# Side chains at the interface of a minibinder and a bacterial DNA repair protein

The starting design is an 85-residue minibinder that lays two helices against a bacterial DNA repair protein. All structures and outcomes here are model predictions, untested by experiment.

Target: MEQTFSMETLYQVAEIELVYKSKVKASERPKIITSKDAYKILLQTWDEDKMELQEQFKILLLNRGNKVVGIYEVSTGGITGTVADPRLIFTAALKANAVALILAHNHPSASLKPSNADTTLTQKIKEGGKLLDINVMDHLIICNEGYYSFADEGCI

Starting design: SPVRRYRAELTDLRTGNILIALAVIDERGDRVESVTKNGRPPDSENAQQVFSLAVSMADDPELVRAFKERVAKRGYDVEIERLPN

This is the structural model for those sequences.
């Protein structure tokens, strides 16, 4: 079954720089069942101008019902690449009272192959999440044509 | 910018192990200067990551409360103390 997510709701949960925040009714929050659900939300909310130009690292913040309560941009720009500060990730998760998160970043090259750095970062964040009772459910590498899911490939 | 110094103490309530971190926050950011487990170097880098996170939140009472609640579910007690400069 394929979910369709309202852009108005997704814009309301987004934050950071050019993204506004607003309150969203619990019944209207997007629900994540599969990695494809996460990809659709990320693709719909990703800055189209940056998908093929600039690496950005974002997280989906989830409640106990696997509904998206927030979308947070952790890093942007080429120099920082896929490096993401776990302190920013977990601070956002605590502020949102999240119990789970999904990591995501784009490859401007459209390569969907994880780097060693991607794998190391994923494990580091997963280990930090264990202490904080925050489930790191997946890490998606995305481009306009598709995505790679660490969870689907058995790598998380 | 004023320099702020912190001592964070994480107690594993199941084992009695105590991890202590000393940290500094200044205009360059925050950093963990040392971490010990029962007075000795810790076994892994995970302790340093946890303390770096805890110290980065030290001045936000709501975040500290949330952090304490989460680690308590895992069997830890945490105290964060501002130190004199």
């Amino acid at each position: 079954m394929e979910q369709t997510f309202s852009m108005e709701t997704l814009y309301q949960v987004a934050e950071i720089e050019l993204v506004y925040k607003s309150k969203v009714k619990a019944s209207e929050r997007p629900k994540i069942i599969t990695s494809k659900d996460a990809y659709k939300i990320l693709l719909q909310t990703w800055d189209e101008d940056k998908m093929e130009l600039q690496e950005q690292f974002k997280i989906l913040l989830l409640n106990r019902g696997n509904k998206v309560v927030g979308i947070y941009e952790v890093s942007t720009g080429g120099i920082t690449g896929t490096v993401a500060d776990p302190r920013l990730i977990f601070t956002a998760a605590l502020k949102a009272n999240a119990v789970a998160l999904i990591l995501a970043h784009n490859h401007p090259s459209a390569s969907l192959k994880p780097s060693n750095a991607d794998t190391t970062l994923t494990q580091k964040i997963k280990e930090g999440g264990k202490l904080l009772d925050i489930n790191v459910m997946d890490h998606l590498i995305i481009c306009n044509e598709g995505y790679y899911s660490f969870a689907d490939e058995g790598c998380i | 910018s004023p320099v702020r110094r912190y001592r964070a103490e994480l107690t594993d309530l199941r084992t009695g192990n105590i991890l202590i971190a000393l940290a500094v926050i200044d205009e360059r950011g925050d950093r963990v200067e040392s971490v010990t487990k029962n007075g000795r170097p810790p076994d892994s880098e995970n302790a340093q990551q946890v303390f770096s996170l805890a110290v980065s939140m030290a001045d936000d009472p709501e975040l500290v409360r949330a952090f304490k609640e989460r680690v308590a579910k895992r069997g830890y007690d945490v105290e964060i103390e501002r130190l004199p400069n």

The binder's helices cover a hydrophobic patch formed by target F90, L94, L131 and L132. Charged target residues, including R87, K124 and D133, line its rim. Each variant is made from the running best, initially the starting design, and compared with it.

## Helix 1 on the hydrophobic patch

Binder L53 rests against target R87, F90 and L132. Does the L53I variant bind better or worse?

Prediction: Better; binding improves, and L53I is carried forward. I53 sits against F90, while a hydrogen bond from binder R70 moves from the backbone of target L132 to that of D133. Isoleucine branches closer to the backbone, which may let the helices settle more comfortably.

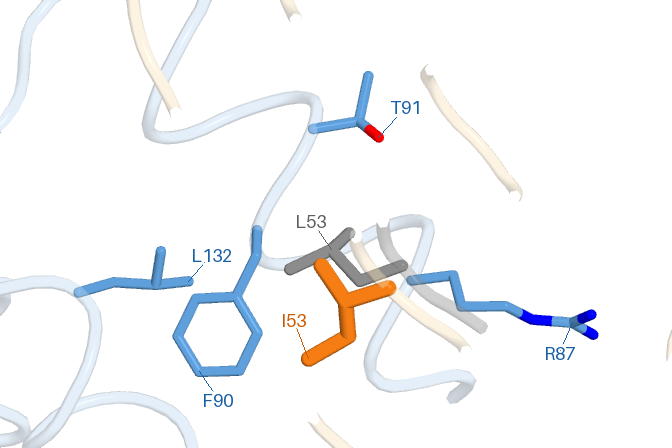
L53I beside target R87, F90, T91 and L132, with the old side chain gray, the new one orange and target residues blue. These views use one predicted model apiece and draw its polar contacts as dashes; the text counts only contacts that most of the models share.

Binder V50 touches target L131. Is the V50F variant a stronger binder?

Prediction: No, it is far weaker, and valine stays. The variant has no reliable placement on the target, perhaps because this design cannot accommodate the larger ring.

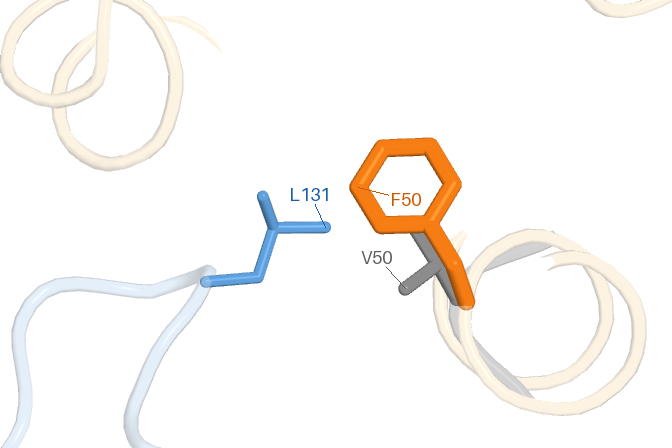
V50F near target L131, overlaid on the earlier design's pose.

## Helix 2 along the target's leucines

Binder F67 lies against target L132. If I introduce F67T, does binding go down?

Prediction: Yes, it drops sharply, and no dependable complex emerges. Threonine is small, polar and a poor helix former, so it probably cannot supply the hydrophobic packing needed here.

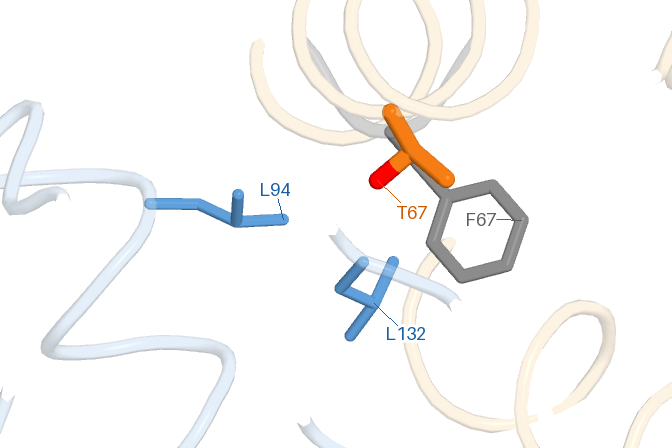
F67T near target L94 and L132, overlaid on the earlier pose.

Binder V71 contacts target L131. I'm considering V71N: does it bind better or worse than the running best?

Prediction: Much worse, with the binder's position left uncertain. A polar amide likely gives up water beside the leucine without finding a hydrogen-bond partner.

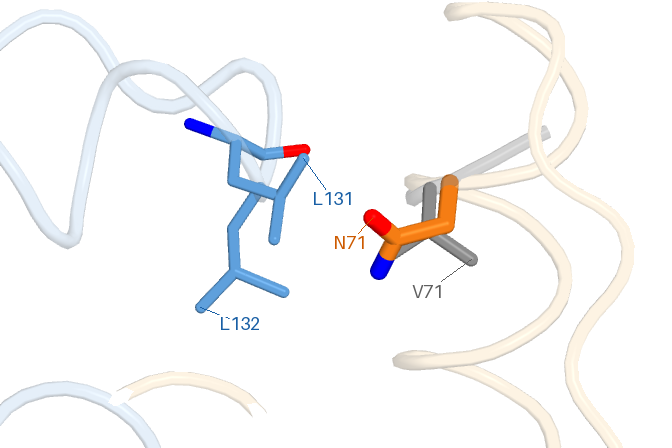
V71N near target L131 and L132, overlaid on the earlier pose.

Does V71F, which replaces the same valine beside target L131 with an aromatic residue, make a stronger binder?

Prediction: No, a far weaker one, again without a trustworthy pose. Together, the two edits suggest that position 71 needs to be both nonpolar and compact.

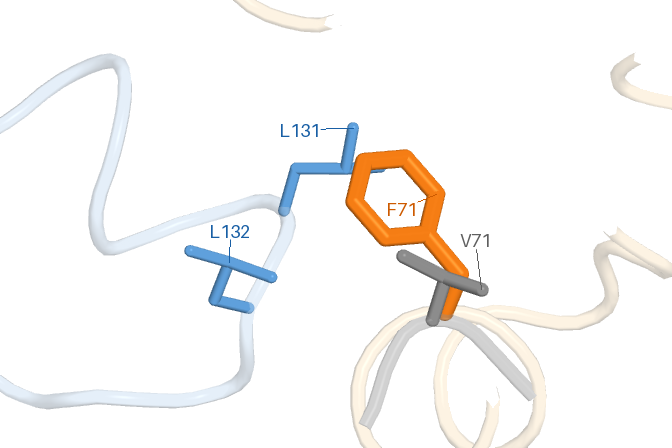
V71F near target L131 and L132, overlaid on the earlier pose.

Binder R70 lies across target L94 and L132 and hydrogen-bonds to N97 and the backbone of A98 and D133. Does binding go down with R70N?

Prediction: Yes, steeply, and the binder cannot be placed with confidence. Asparagine is probably too short to cover the leucines and reach the polar groups beyond them.

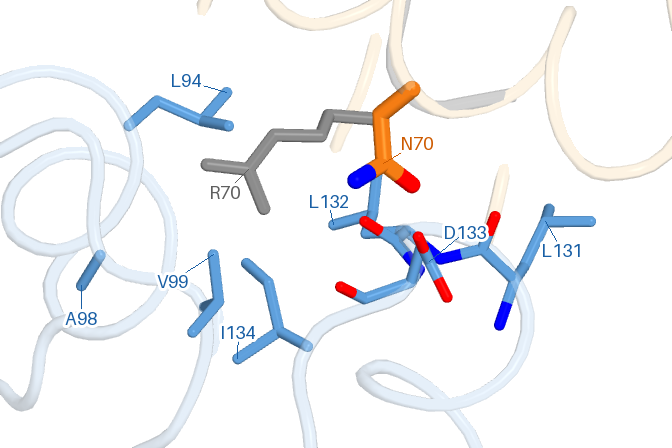
R70N near target L94, A98, L132 and D133, overlaid on the earlier pose.

## The rim near target L131 and D133

Binder K73 touches target D133 and sits close to the like charge of target R64. If I order K73R, should I expect better or worse binding?

Prediction: Better, making L53I+K73R the running best. R73 stays against D133 and forms a salt bridge with it. The charge is unchanged, so the benefit likely comes from arginine's longer reach and broad, hydrogen-bonding tip.

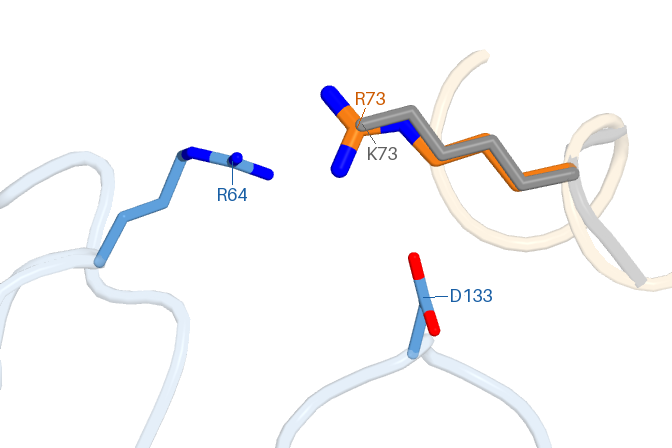
K73R with target R64 and D133.

Binder V50 still meets target L131. Does V50F strengthen binding in the L53I+K73R design?

Prediction: No, binding is again much weaker, with no convincing pose. K73R apparently does nothing to help the ring fit.

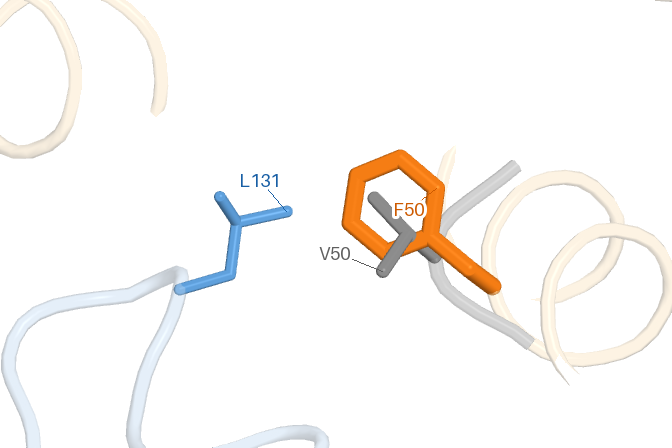
V50F beside target L131, overlaid on the earlier pose.

## Around target R87 and D133

Binder D30, on strand 3, lies against target R87 and forms a salt bridge with it. If I introduce D30L, does binding go down?

Prediction: No, it goes up, and D30L joins the running best. L30 only grazes target M7 and R87, but binder M57 gains contact with target F90, and binder R74 with target K130. Giving up an edge salt bridge may free the helices to seat better.

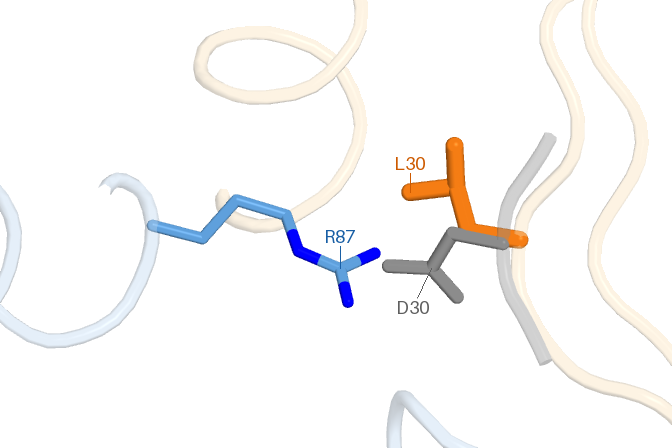
D30L beside target R87, with the old binder overlaid on the new pose.

Binder R74 runs along target K130, L131 and D133, with a hydrogen bond to the K130 backbone and a salt bridge to D133. Does R74M bind better or worse?

Prediction: Far worse, and the bound arrangement becomes uncertain. Methionine keeps a long nonpolar chain but can replace neither polar interaction, which probably accounts for the loss.

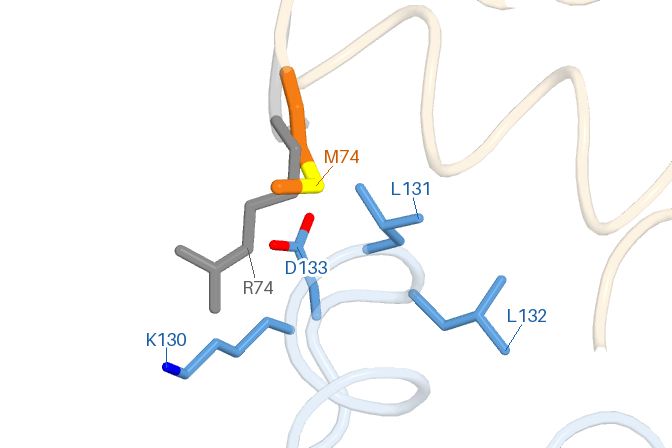
R74M with target K130, L131, L132 and D133.

Binder S56, on helix 1, nestles against target Y11 and R87. Is S56V a stronger binder?

Prediction: No, it is much weaker. V56 finds no lasting contact and the binder shifts. Binder L63 picks up target L94, but binder Q49 loses its hydrogen bond to the target's K124 backbone, and binder M57 and A66 leave target F90 and L94, respectively. Branched valine may be too bulky here.

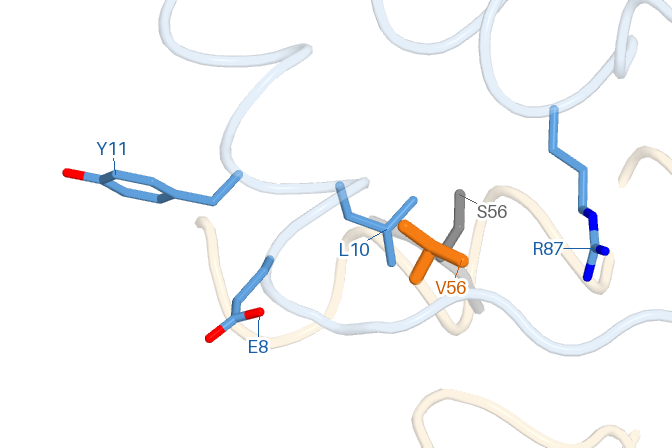
S56V with target E8, L10, Y11 and R87.

Binder D26, in a loop, only brushes target M7. Does binding fall with D26A?

Prediction: Yes, by a lot, and no reliable pose remains. So slight a contact does not explain the loss, though the aspartate might help shape the binder's own loop.

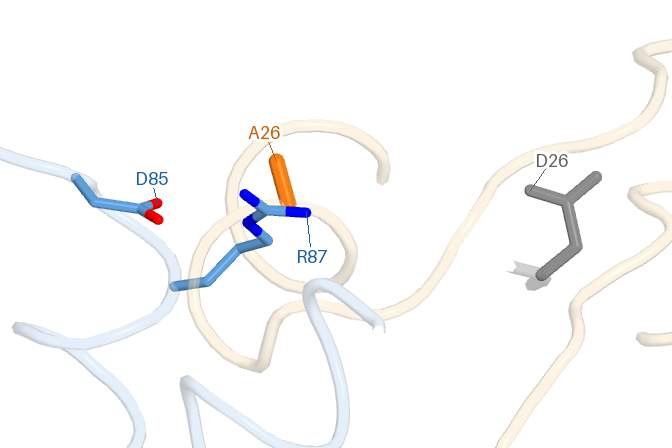
D26A near target D85 and R87, overlaid on the earlier pose.

## Packing over target F90, L131 and L132

Binder Y76, on strand 4, leans on target L131. I'm weighing Y76F: is it better or worse than the running best?

Prediction: Neither, it is about the same, and tyrosine stays. F76 still meets L131, though binder R74 loses its packing against target K130. The hydroxyl seems to contribute little.

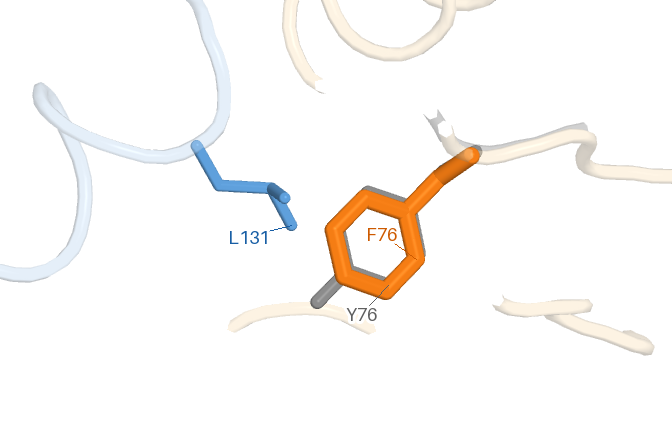
Y76F with target L131.

Binder V50 remains against target L131. Is V50F a stronger binder when built on L53I+K73R+D30L?

Prediction: Yes, stronger, and the edit is carried forward. F50 rests on L131 and binder N46 gains a hydrogen bond to target E127, while binder R74 stops packing against target K130. Only D30L separates this variant from the previous V50F variant, so it may permit a seating that admits the ring, although the contacts do not show how.

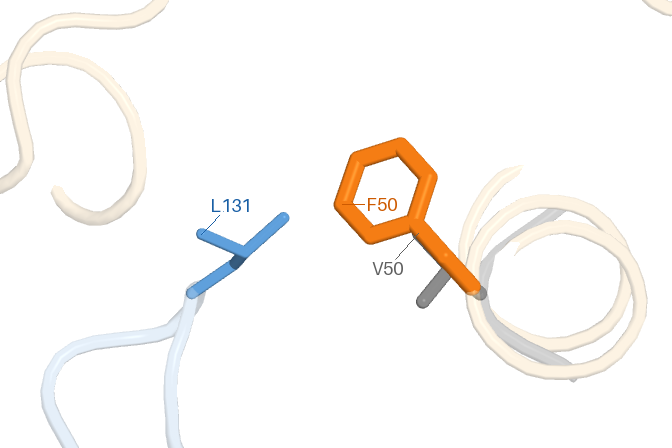
V50F with target L131.

Binder I53 now touches target R87 and F90. If I introduce I53M, does binding go down?

Prediction: Yes, it drops heavily, leaving no well-defined complex. Leucine, isoleucine and methionine are all hydrophobic and similar in size, so isoleucine's advantage probably lies in its shape.

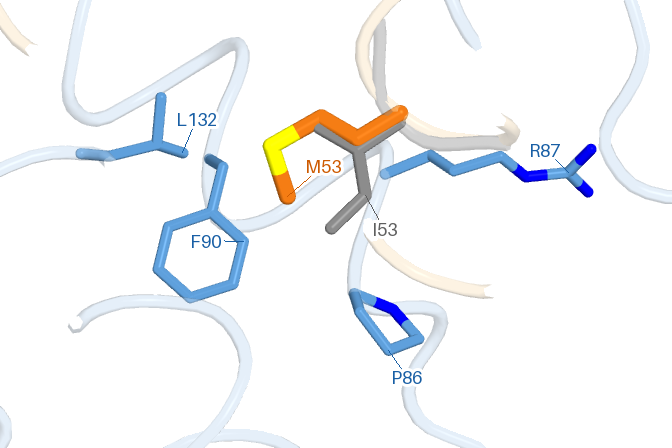
I53M near target P86, R87, F90 and L132, overlaid on the earlier pose.

Binder F67 now sits against target L94 and L132. Does F67L bind better or worse?

Prediction: Better, and F67L is kept. L67 only skims those leucines, and binder M57 loses contact with target T91, so the contacts do not explain the gain. Leucine may ease crowding while keeping the hydrophobic, helix-friendly character that threonine lacks.

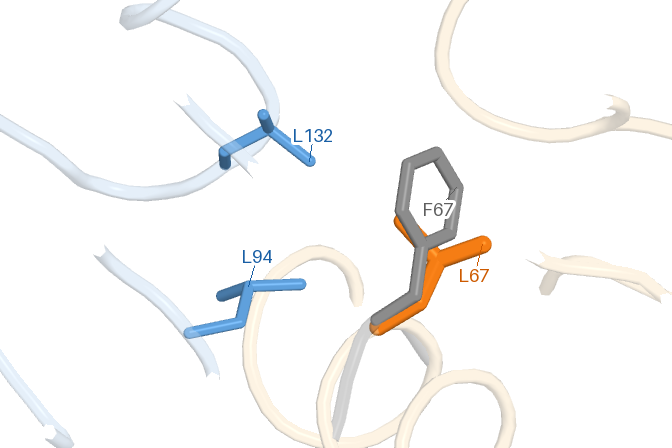
F67L with target L94 and L132.

## The whole interface

The best design overall is D30L+V50F+L53I+F67L+K73R. It has a confidently modelled interface and is predicted to bind far better than the start.

Final design: SPVRRYRAELTDLRTGNILIALAVIDERGLRVESVTKNGRPPDSENAQQFFSIAVSMADDPELVRALKERVARRGYDVEIERLPN

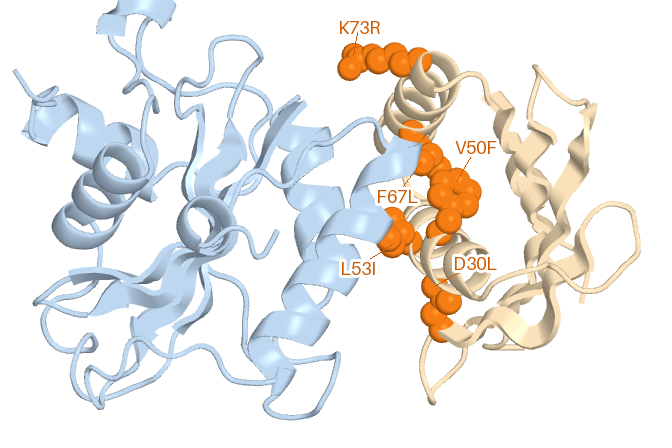
The final complex, with the target pale blue, the binder pale orange and side chains that differ from the start as orange spheres.

What does this target want from a binder?

The predictions favor carefully sized hydrophobic side chains over its patch: isoleucine at binder position 53 against target F90, leucine at 67, compact valine at 71 and an aromatic ring at 76 against target L131. Phenylalanine at 50 is favored only in the designs carrying L30. Binder M57, L63 and A66 extend the cover around target L94, though no variant probes them.

At the rim, the predictions favor arginines on helix 2. Binder R70 and R74 combine packing with hydrogen bonds to the target's backbone, and R73 and R74 pair with target D133. A salt bridge from position 30 to target R87 appears dispensable.

They argue against polar residues at binder positions 67 and 71, a large ring at 71, methionine at 53, and shortening R70 or neutralizing R74. Binder S56 and D26 are also best kept, since the edits at both bring large predicted losses despite their modest contacts.